Side-chain changes in a minibinder directed at an Elizabethkingia GLPGLI family protein

The target, a GLPGLI family protein from Elizabethkingia or possibly one domain of it, has the sequence: MRKLIFILILSLFYSVKAQKNPVYRYVNISGHQGMTDEGNFRMMGEQNYLVILKDFEKEFKKINNGYNDYYRMYNLIGSVKKLTLYVSLIPKELVSEEDKARKEYRIFGDKRTLEVSYNLKTKKISKPKPSMILYDI

The starting design is a 69-residue minibinder: EDVYRIRVGPDAPPVDVRATLEEGSPTVVEFESDGKRYAAVFFPADPPVAIIFTEDGTVLTRQTIERVQ

This is the structural model for those sequences.
């Protein structure tokens, strides 16, 4: 048995298992910086998804002036029963300058992180609530 | 409120759907075709665009839609 080949195969397996699931894209929507799953752009089409995000920020501005001290993480869930945009609100102080330079708005399990949902049919935005969601899954 | 004609597939019968479209805003309308439920998300454009979701949340089609007179 060639131990070197075996070690190389094992390290390859570990590398594959360590790869991230979603690919996140930086976005700036109506002056609000954040990220979203690239798959949402593929699902809806580039311009259509931007319309959804801009529509959310227009409606959200009516609530506490749109939470200007927060970065966004957007995720659209689409089904007949649940056409809903989920938005995590990340306090800007939680994102280091190093993470921003890498174009990654890193999210911690921090209780100051909030979540809202925007129902595309009713145009209702939920009451913000604490959320400790990690977006690297 | 206007009427828009959509199809869930090239061989499916057309369905007339009522919606009021607003610039810069998606409009969601649920409808039935051949006994199955769908959701159309309309985007105001010229001509308007619809994205049709199945009940399971799969994007079925994107289409420009005809306004019915």
């Amino acid at each position: 048995m060639r131990k070197l080949i075996f070690i190389l195969i094992l390290s390859l397996f570990y590398s594959v298992k360590a790869q991230k699931n979603p690919v996140y894209r930086y976005v700036n929507i109506s002056g609000h910086q954040g990220m979203t799953d690239e798959g949402n752009f593929r699902m809806m089409g580039e311009q259509n998804y931007l319309v959804i995000l801009k529509d959310f920020e227009k409606e959200f501005k009516k609530i506490n002036n749109g939470y200007n001290d927060y970065y966004r993480m957007y995720n659209l869930i689409g089904s007949v029963k649940k056409l809903t945009l989920y938005v995590s609100l990340i306090p800007k102080e939680l994102v280091s300058e190093e993470d921003k330079a890498r174009k990654e708005y890193r999210i911690f399990g921090d209780k100051r992180t909030l979540e809202v949902s925007y129902n595309l049919k009713t145009k209702k935005i939920s009451k913000p609530k604490p959320s400790m969601i990690l977006y690297d899954i | 409120e206007d009427v828009y004609r959509i199809r869930v597939g090239p061989d499916a019968p057309p369905v007339d759907v009522r919606a009021t479209l607003e610039e810069g805003s998606p409009t969601v309308v649920e409808f039935e075709s051949d006994g199955k439920r769908y959701a159309a998300v309309f985007f105001p454009a010229d001509p308007p665009v619809a994205i049709i979701f199945t009940e399971d949340g799969t994007v079925l089609t994107r289409q420009t839609i005809e306004r019915v007179q």

The target site includes helical residues (Arg42, Met43, Met44, Gln47, Asn48, Val51, Ile52, Asp55), strand residues (Gly78, Ser79, Leu83, Lys123) and loop residues (Val80, Leu120, Lys121). All structures and outcomes here are computed, not measured. Each mutant derives from the parent, the best design up to that point, and mutations always refer to the binder.

1. The Ser25→Pro, Glu30→Gly mutant, built from the starting design, is predicted to be much the weaker binder. It cannot be placed reliably on the target. In the parent, loop residue Ser25 hydrogen-bonds to target Asp55 and Lys123, while Glu30 on strand 3 rests against target Val80 and forms a salt bridge with Lys121. Neither replacement offers these polar groups, and either loss may matter.

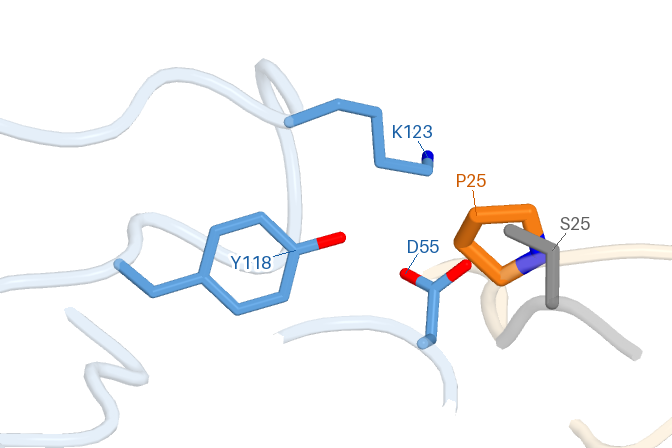
Ser25→Pro near target Asp55, Tyr118 and Lys123, with the old side chain gray, the new one orange and target residues blue. These views use one predicted model apiece and draw its polar contacts as dashes; the discussion ignores those that don't recur across predictions.

2. Set against the parent, Ile51→Val is superior in predicted binding. On strand 5, isoleucine contacts target Met44 and Asn48, whereas valine retains only Met44. The shorter side chain may fit a tight space more comfortably. This mutant becomes the parent.

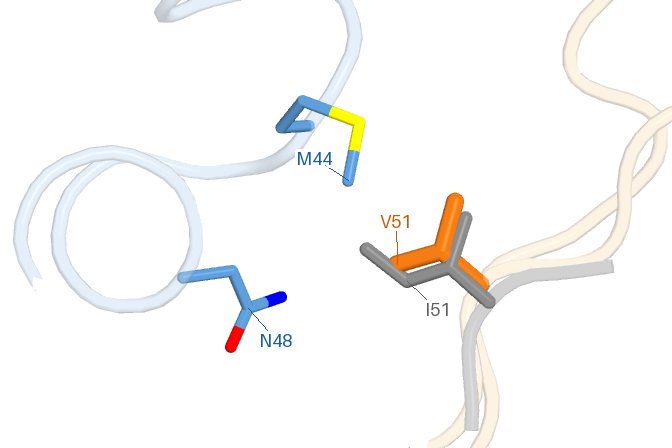
Ile51→Val beside target Met44 and Asn48.

3. Relative to the parent, Ala39→Arg with Phe43→Tyr is expected to bind far worse. No dependable complex emerges. Both positions lie on strand 4, where Ala39 meets target Val80 and Phe43 nestles among target Met44, Asn48, Val51 and Ile52. A long charged side chain or an added hydroxyl could disturb these largely nonpolar contacts.

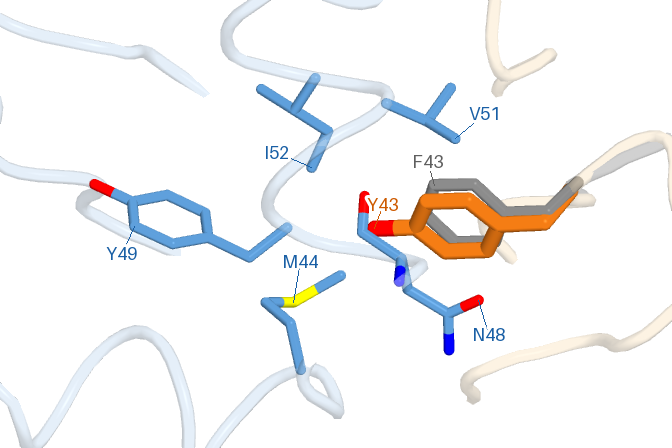
Phe43→Tyr, overlaid on the parent's pose, with target Met44, Asn48, Tyr49, Val51 and Ile52.

4. Ala45→Leu with Thr54→Asp gives a stronger predicted binder than the parent. Both are loop positions. Leu45 grazes target Gln47, Asn48 and Val51, where alanine had no consistent contact. Asp54 keeps threonine's faint contact with target Val80 but not Ser79, and binder Glu55 loses its contact with Val80. Leucine's longer reach may help, although the two mutations are not separated here. Both are carried forward.

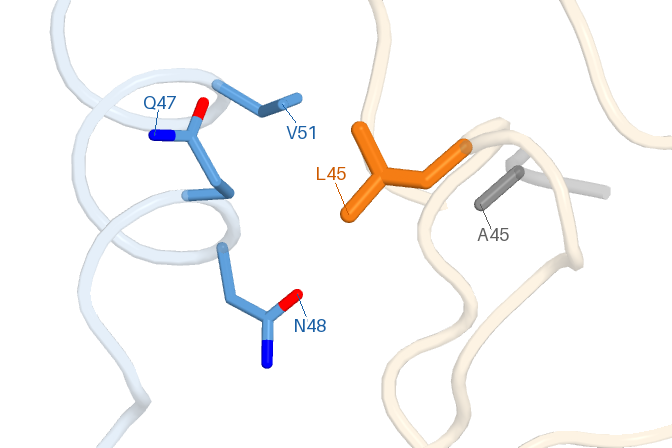
Ala45→Leu near target Gln47, Asn48 and Val51.

5. The modelled binding of Val51→Thr with Phe53→Glu is greatly inferior to the parent's. Its position on the target is uncertain. The original strand 5 residues both cover target Met44, and Phe53 also meets Leu83. Placing a hydroxyl and a carboxylate against these hydrophobic side chains probably costs hydration without offering polar partners in return.

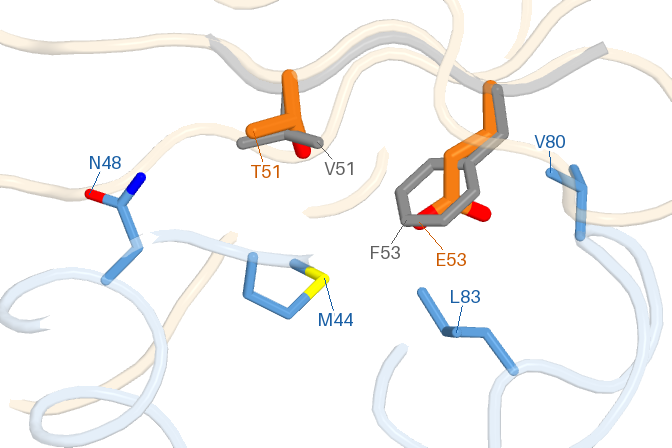
Phe53→Glu and Val51→Thr, overlaid on the parent's pose, with target Met44, Asn48, Val80 and Leu83.

6. Ala39→Ser with Phe43→Lys is expected to bind far worse than the parent. Again, no reliable arrangement is found. Serine brings polarity to the contact with target Val80, and lysine substitutes a flexible, charged chain for the ring lying against the target helix. Burying that charge is a plausible cause, but it is not tested alone.

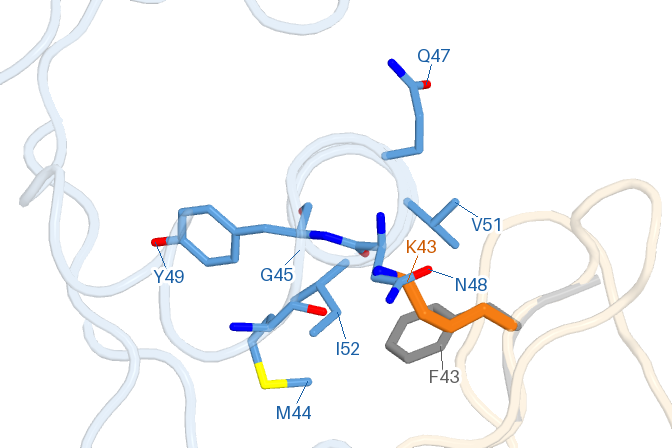
Phe43→Lys, overlaid on the parent's pose, with nearby target residues including Met44, Asn48, Val51 and Ile52.

7. The Phe43→Ala, Phe53→Ile mutant is predicted to be a much weaker binder. Ala43 retains target Asn48 but gives up Met44, Val51 and Ile52, while Ile53 retains target Leu83 but loses Met44. Binder Glu30 and Val41 gain contacts with target Val80 and Met44, respectively, evidently without compensating. Nonpolar character alone seems insufficient when both side chains shrink.

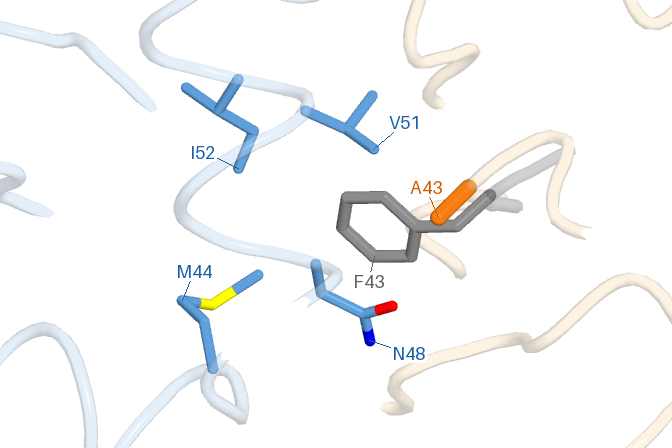
Phe43→Ala with target Met44, Asn48, Val51 and Ile52.

8. Against the parent, Val49→Leu proves inferior in computed binding. Either side chain at this strand 5 position only brushes target Asn48, so the contacts do not explain the decline. Leucine's lower preference for strands might contribute.

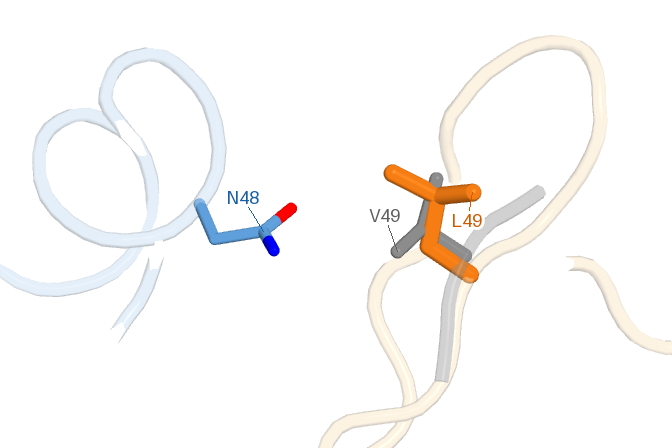
Val49→Leu beside target Asn48.

9. Arg37→Leu with Ala39→Leu is expected to bind about as well as the parent. On strand 4, Leu37 removes a positive charge close to target Lys81 but makes no persistent contact. Leu39 exchanges alanine's contact with target Val80 for a marginal one with Leu83. Relieved repulsion and poorer packing may cancel, and the parent is retained.

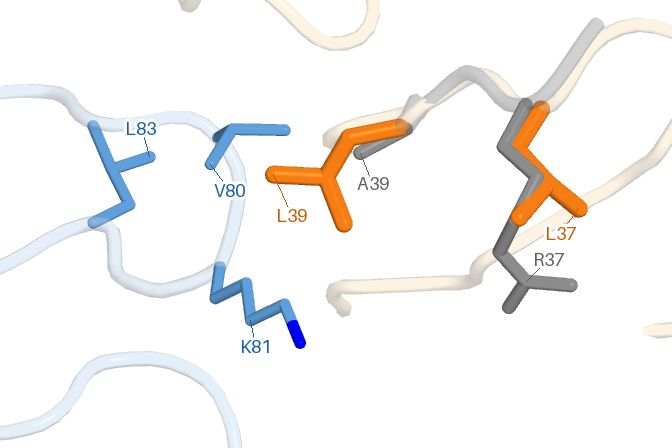
Ala39→Leu and Arg37→Leu near target Val80, Lys81 and Leu83.

10. Val51→Phe yields a far weaker predicted binder. The contact between valine and target Met44 gives way to a complex that cannot be modelled with confidence. Since valine also outperforms isoleucine here, the space is probably too small for an aromatic ring.

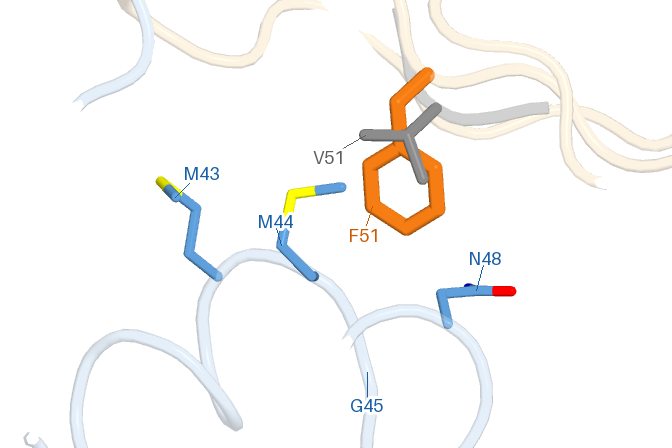
Val51→Phe with target Met43, Met44, Gly45 and Asn48.

11. The modelled binding of Glu55→Asp is indistinguishable from the parent's. Glutamate in this loop has no lasting partner, while aspartate lightly touches target Ser79 and Val80. Elsewhere, binder Ser25 loses its hydrogen bond to target Asp55. These changes appear to have little net effect, and the mutation is not kept.

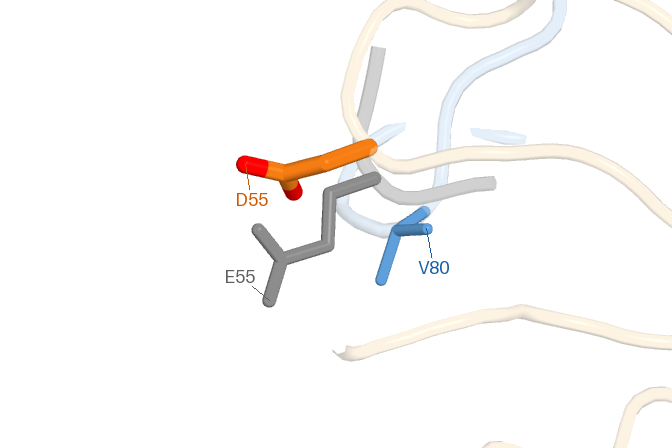
Glu55→Asp near target Val80.

12. Relative to the parent, Val49→Thr with Leu60→Ala is expected to bind better. Threonine preserves valine's branched shape, and a glancing contact with target Asn48 becomes a hydrogen bond. Neither residue at position 60, on strand 6, engages the target consistently, while binder Phe53 gains a contact with target Ser79. The hydrogen bond is an attractive explanation, though not an isolated one. This mutant becomes the parent.

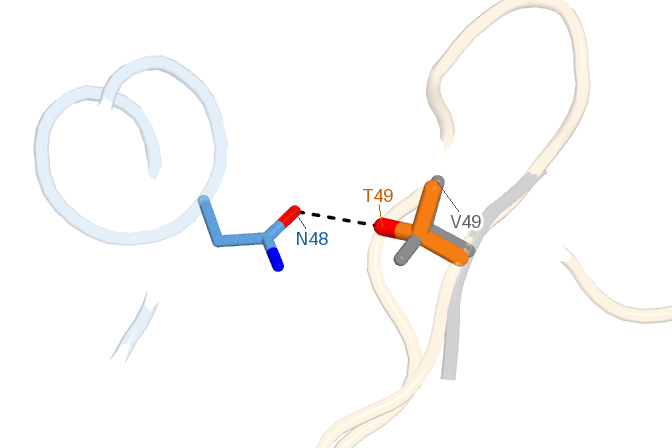
Val49→Thr beside target Asn48.

13. Ala39→Gln with Arg62→Leu produces a much weaker predicted binder. Gln39 leaves target Val80 and skims Lys81, Lys82 and Leu83. On strand 6, Leu62 loses arginine's hydrogen bond to the backbone of target Arg42 and only grazes Met44 and Asn48. The binder shifts, separating its Val41 from target Leu83 and its Phe53 from target Gly78 and Ser79. This wider disruption probably underlies the decline.

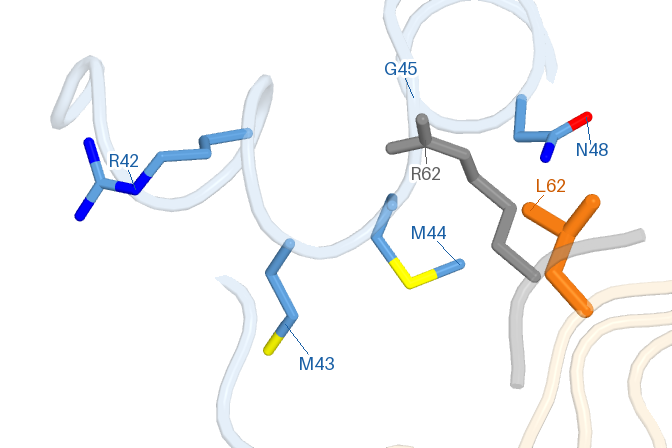
Arg62→Leu near target Arg42, Met43, Met44, Gly45 and Asn48.

14. Arg37→Lys with Arg62→Met matches the parent in computed binding and is not adopted. Position 37 keeps its charge and its slight contact with target Val80. Met62 forfeits the hydrogen bond to the target Arg42 backbone and finds no regular partner. That bond thus seems dispensable, which suggests that the preceding mutant suffers from Gln39 or from leucine itself.

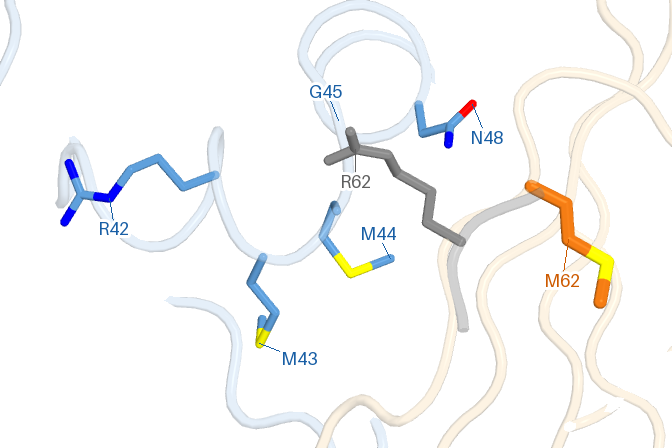
Arg62→Met near target Arg42, Met43, Met44, Gly45 and Asn48.

15. Val59→Ile is expected to bind much as the parent does. Both side chains lie against target Met43 from a binder loop, and the extra carbon apparently adds little. Valine stays.

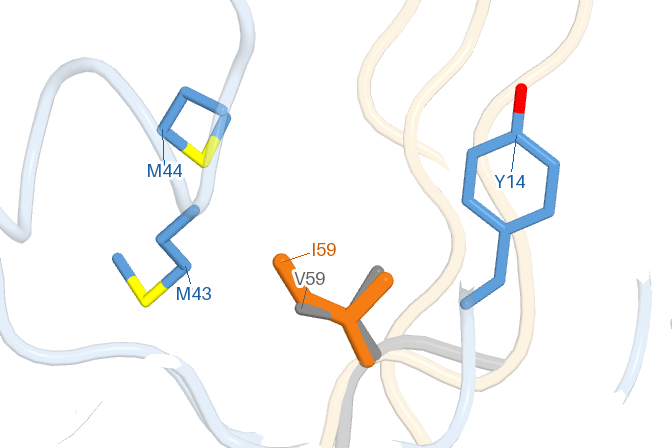
Val59→Ile near target Tyr14, Met43 and Met44, with the parent overlaid on the new pose.

16. The Glu55→Asp, Val59→Thr mutant is predicted to be neither stronger nor weaker. Position 55 shifts its faint contacts from target Ser79 and Val80 to Val80 and Lys81, while Thr59 lets go of target Met43. Both loop positions appear peripheral, and the parent is unchanged.

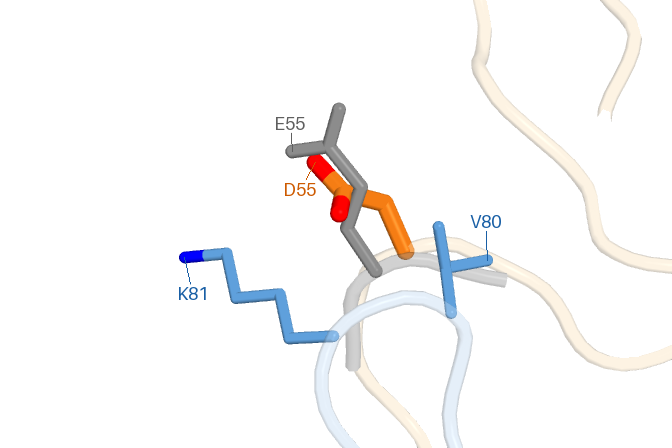
Glu55→Asp near target Val80 and Lys81.

17. Compared with the parent, Leu45→Ala is inferior in modelled binding. Leucine in this parent lies against target Gln47, which alanine no longer reaches. This single reversion supports a contribution from Leu45 to the gain in mutant 4.

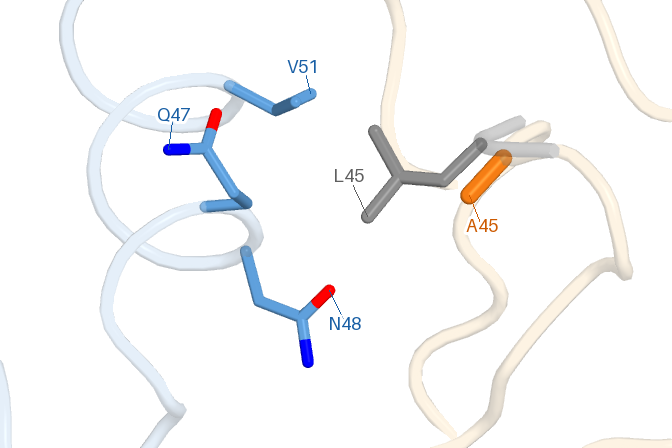
Leu45→Ala near target Gln47, Asn48 and Val51.

18. Phe53→Leu is expected to bind about the same as the parent. Leucine keeps target Leu83 but loses Met44, Gly78 and Ser79, and binder Val28 also parts from Leu83. The contacts do not explain this tolerance, though it suggests that Phe43→Ala accounts for much of the loss in mutant 7. Phenylalanine is retained.

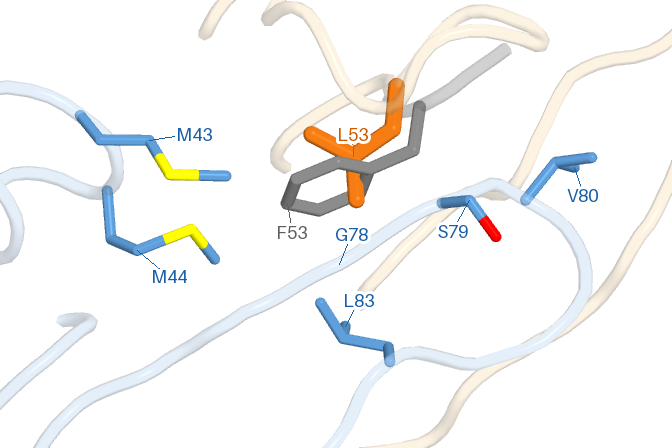
Phe53→Leu with target Met43, Met44, Gly78, Ser79, Val80 and Leu83.

The best design overall is mutant 12, carrying Ala45→Leu, Val49→Thr, Ile51→Val, Thr54→Asp and Leu60→Ala. Its interface is modelled with confidence, and it is predicted to bind far better than the starting design. Its sequence is: EDVYRIRVGPDAPPVDVRATLEEGSPTVVEFESDGKRYAAVFFPLDPPTAVIFDEDGTVATRQTIERVQ

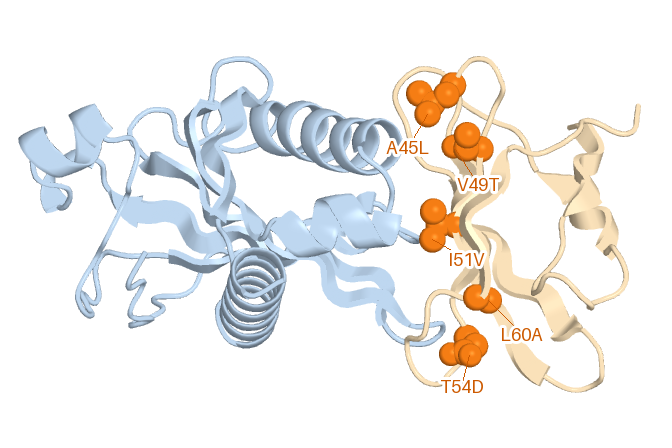
The final complex, with the target pale blue, the binder pale orange and side chains that differ from the start as orange spheres.

For this target, the predictions favor a closely fitted hydrophobic center. Binder Phe43 covers the helix at target Met44, Asn48, Val51 and Ile52. Binder position 51 suits a compact valine against Met44, and position 53 accepts phenylalanine or leucine against target Leu83. Binder Val28 and Val41 also meet Leu83, and Ala39 rests on target Val80. At the rim, the predictions favor Leu45 reaching target Gln47 and, less certainly, Thr49 hydrogen-bonding to target Asn48.

The favored design also keeps binder Ser25 bonded to target Asp55 and Lys123, and binder Glu30 paired with target Lys121. Binder Pro26 lies against target Ile52, and Asp54 forms a backbone-to-backbone hydrogen bond with target Val80. Binder positions 37, 55, 59 and 62 appear more permissive.

The predictions disfavor phenylalanine at binder position 51, leucine at 49 and alanine at 45. On the evidence of paired mutations only, they also argue against replacing Phe43, introducing polar side chains at 39, 51 or 53, and removing Ser25 and Glu30 together.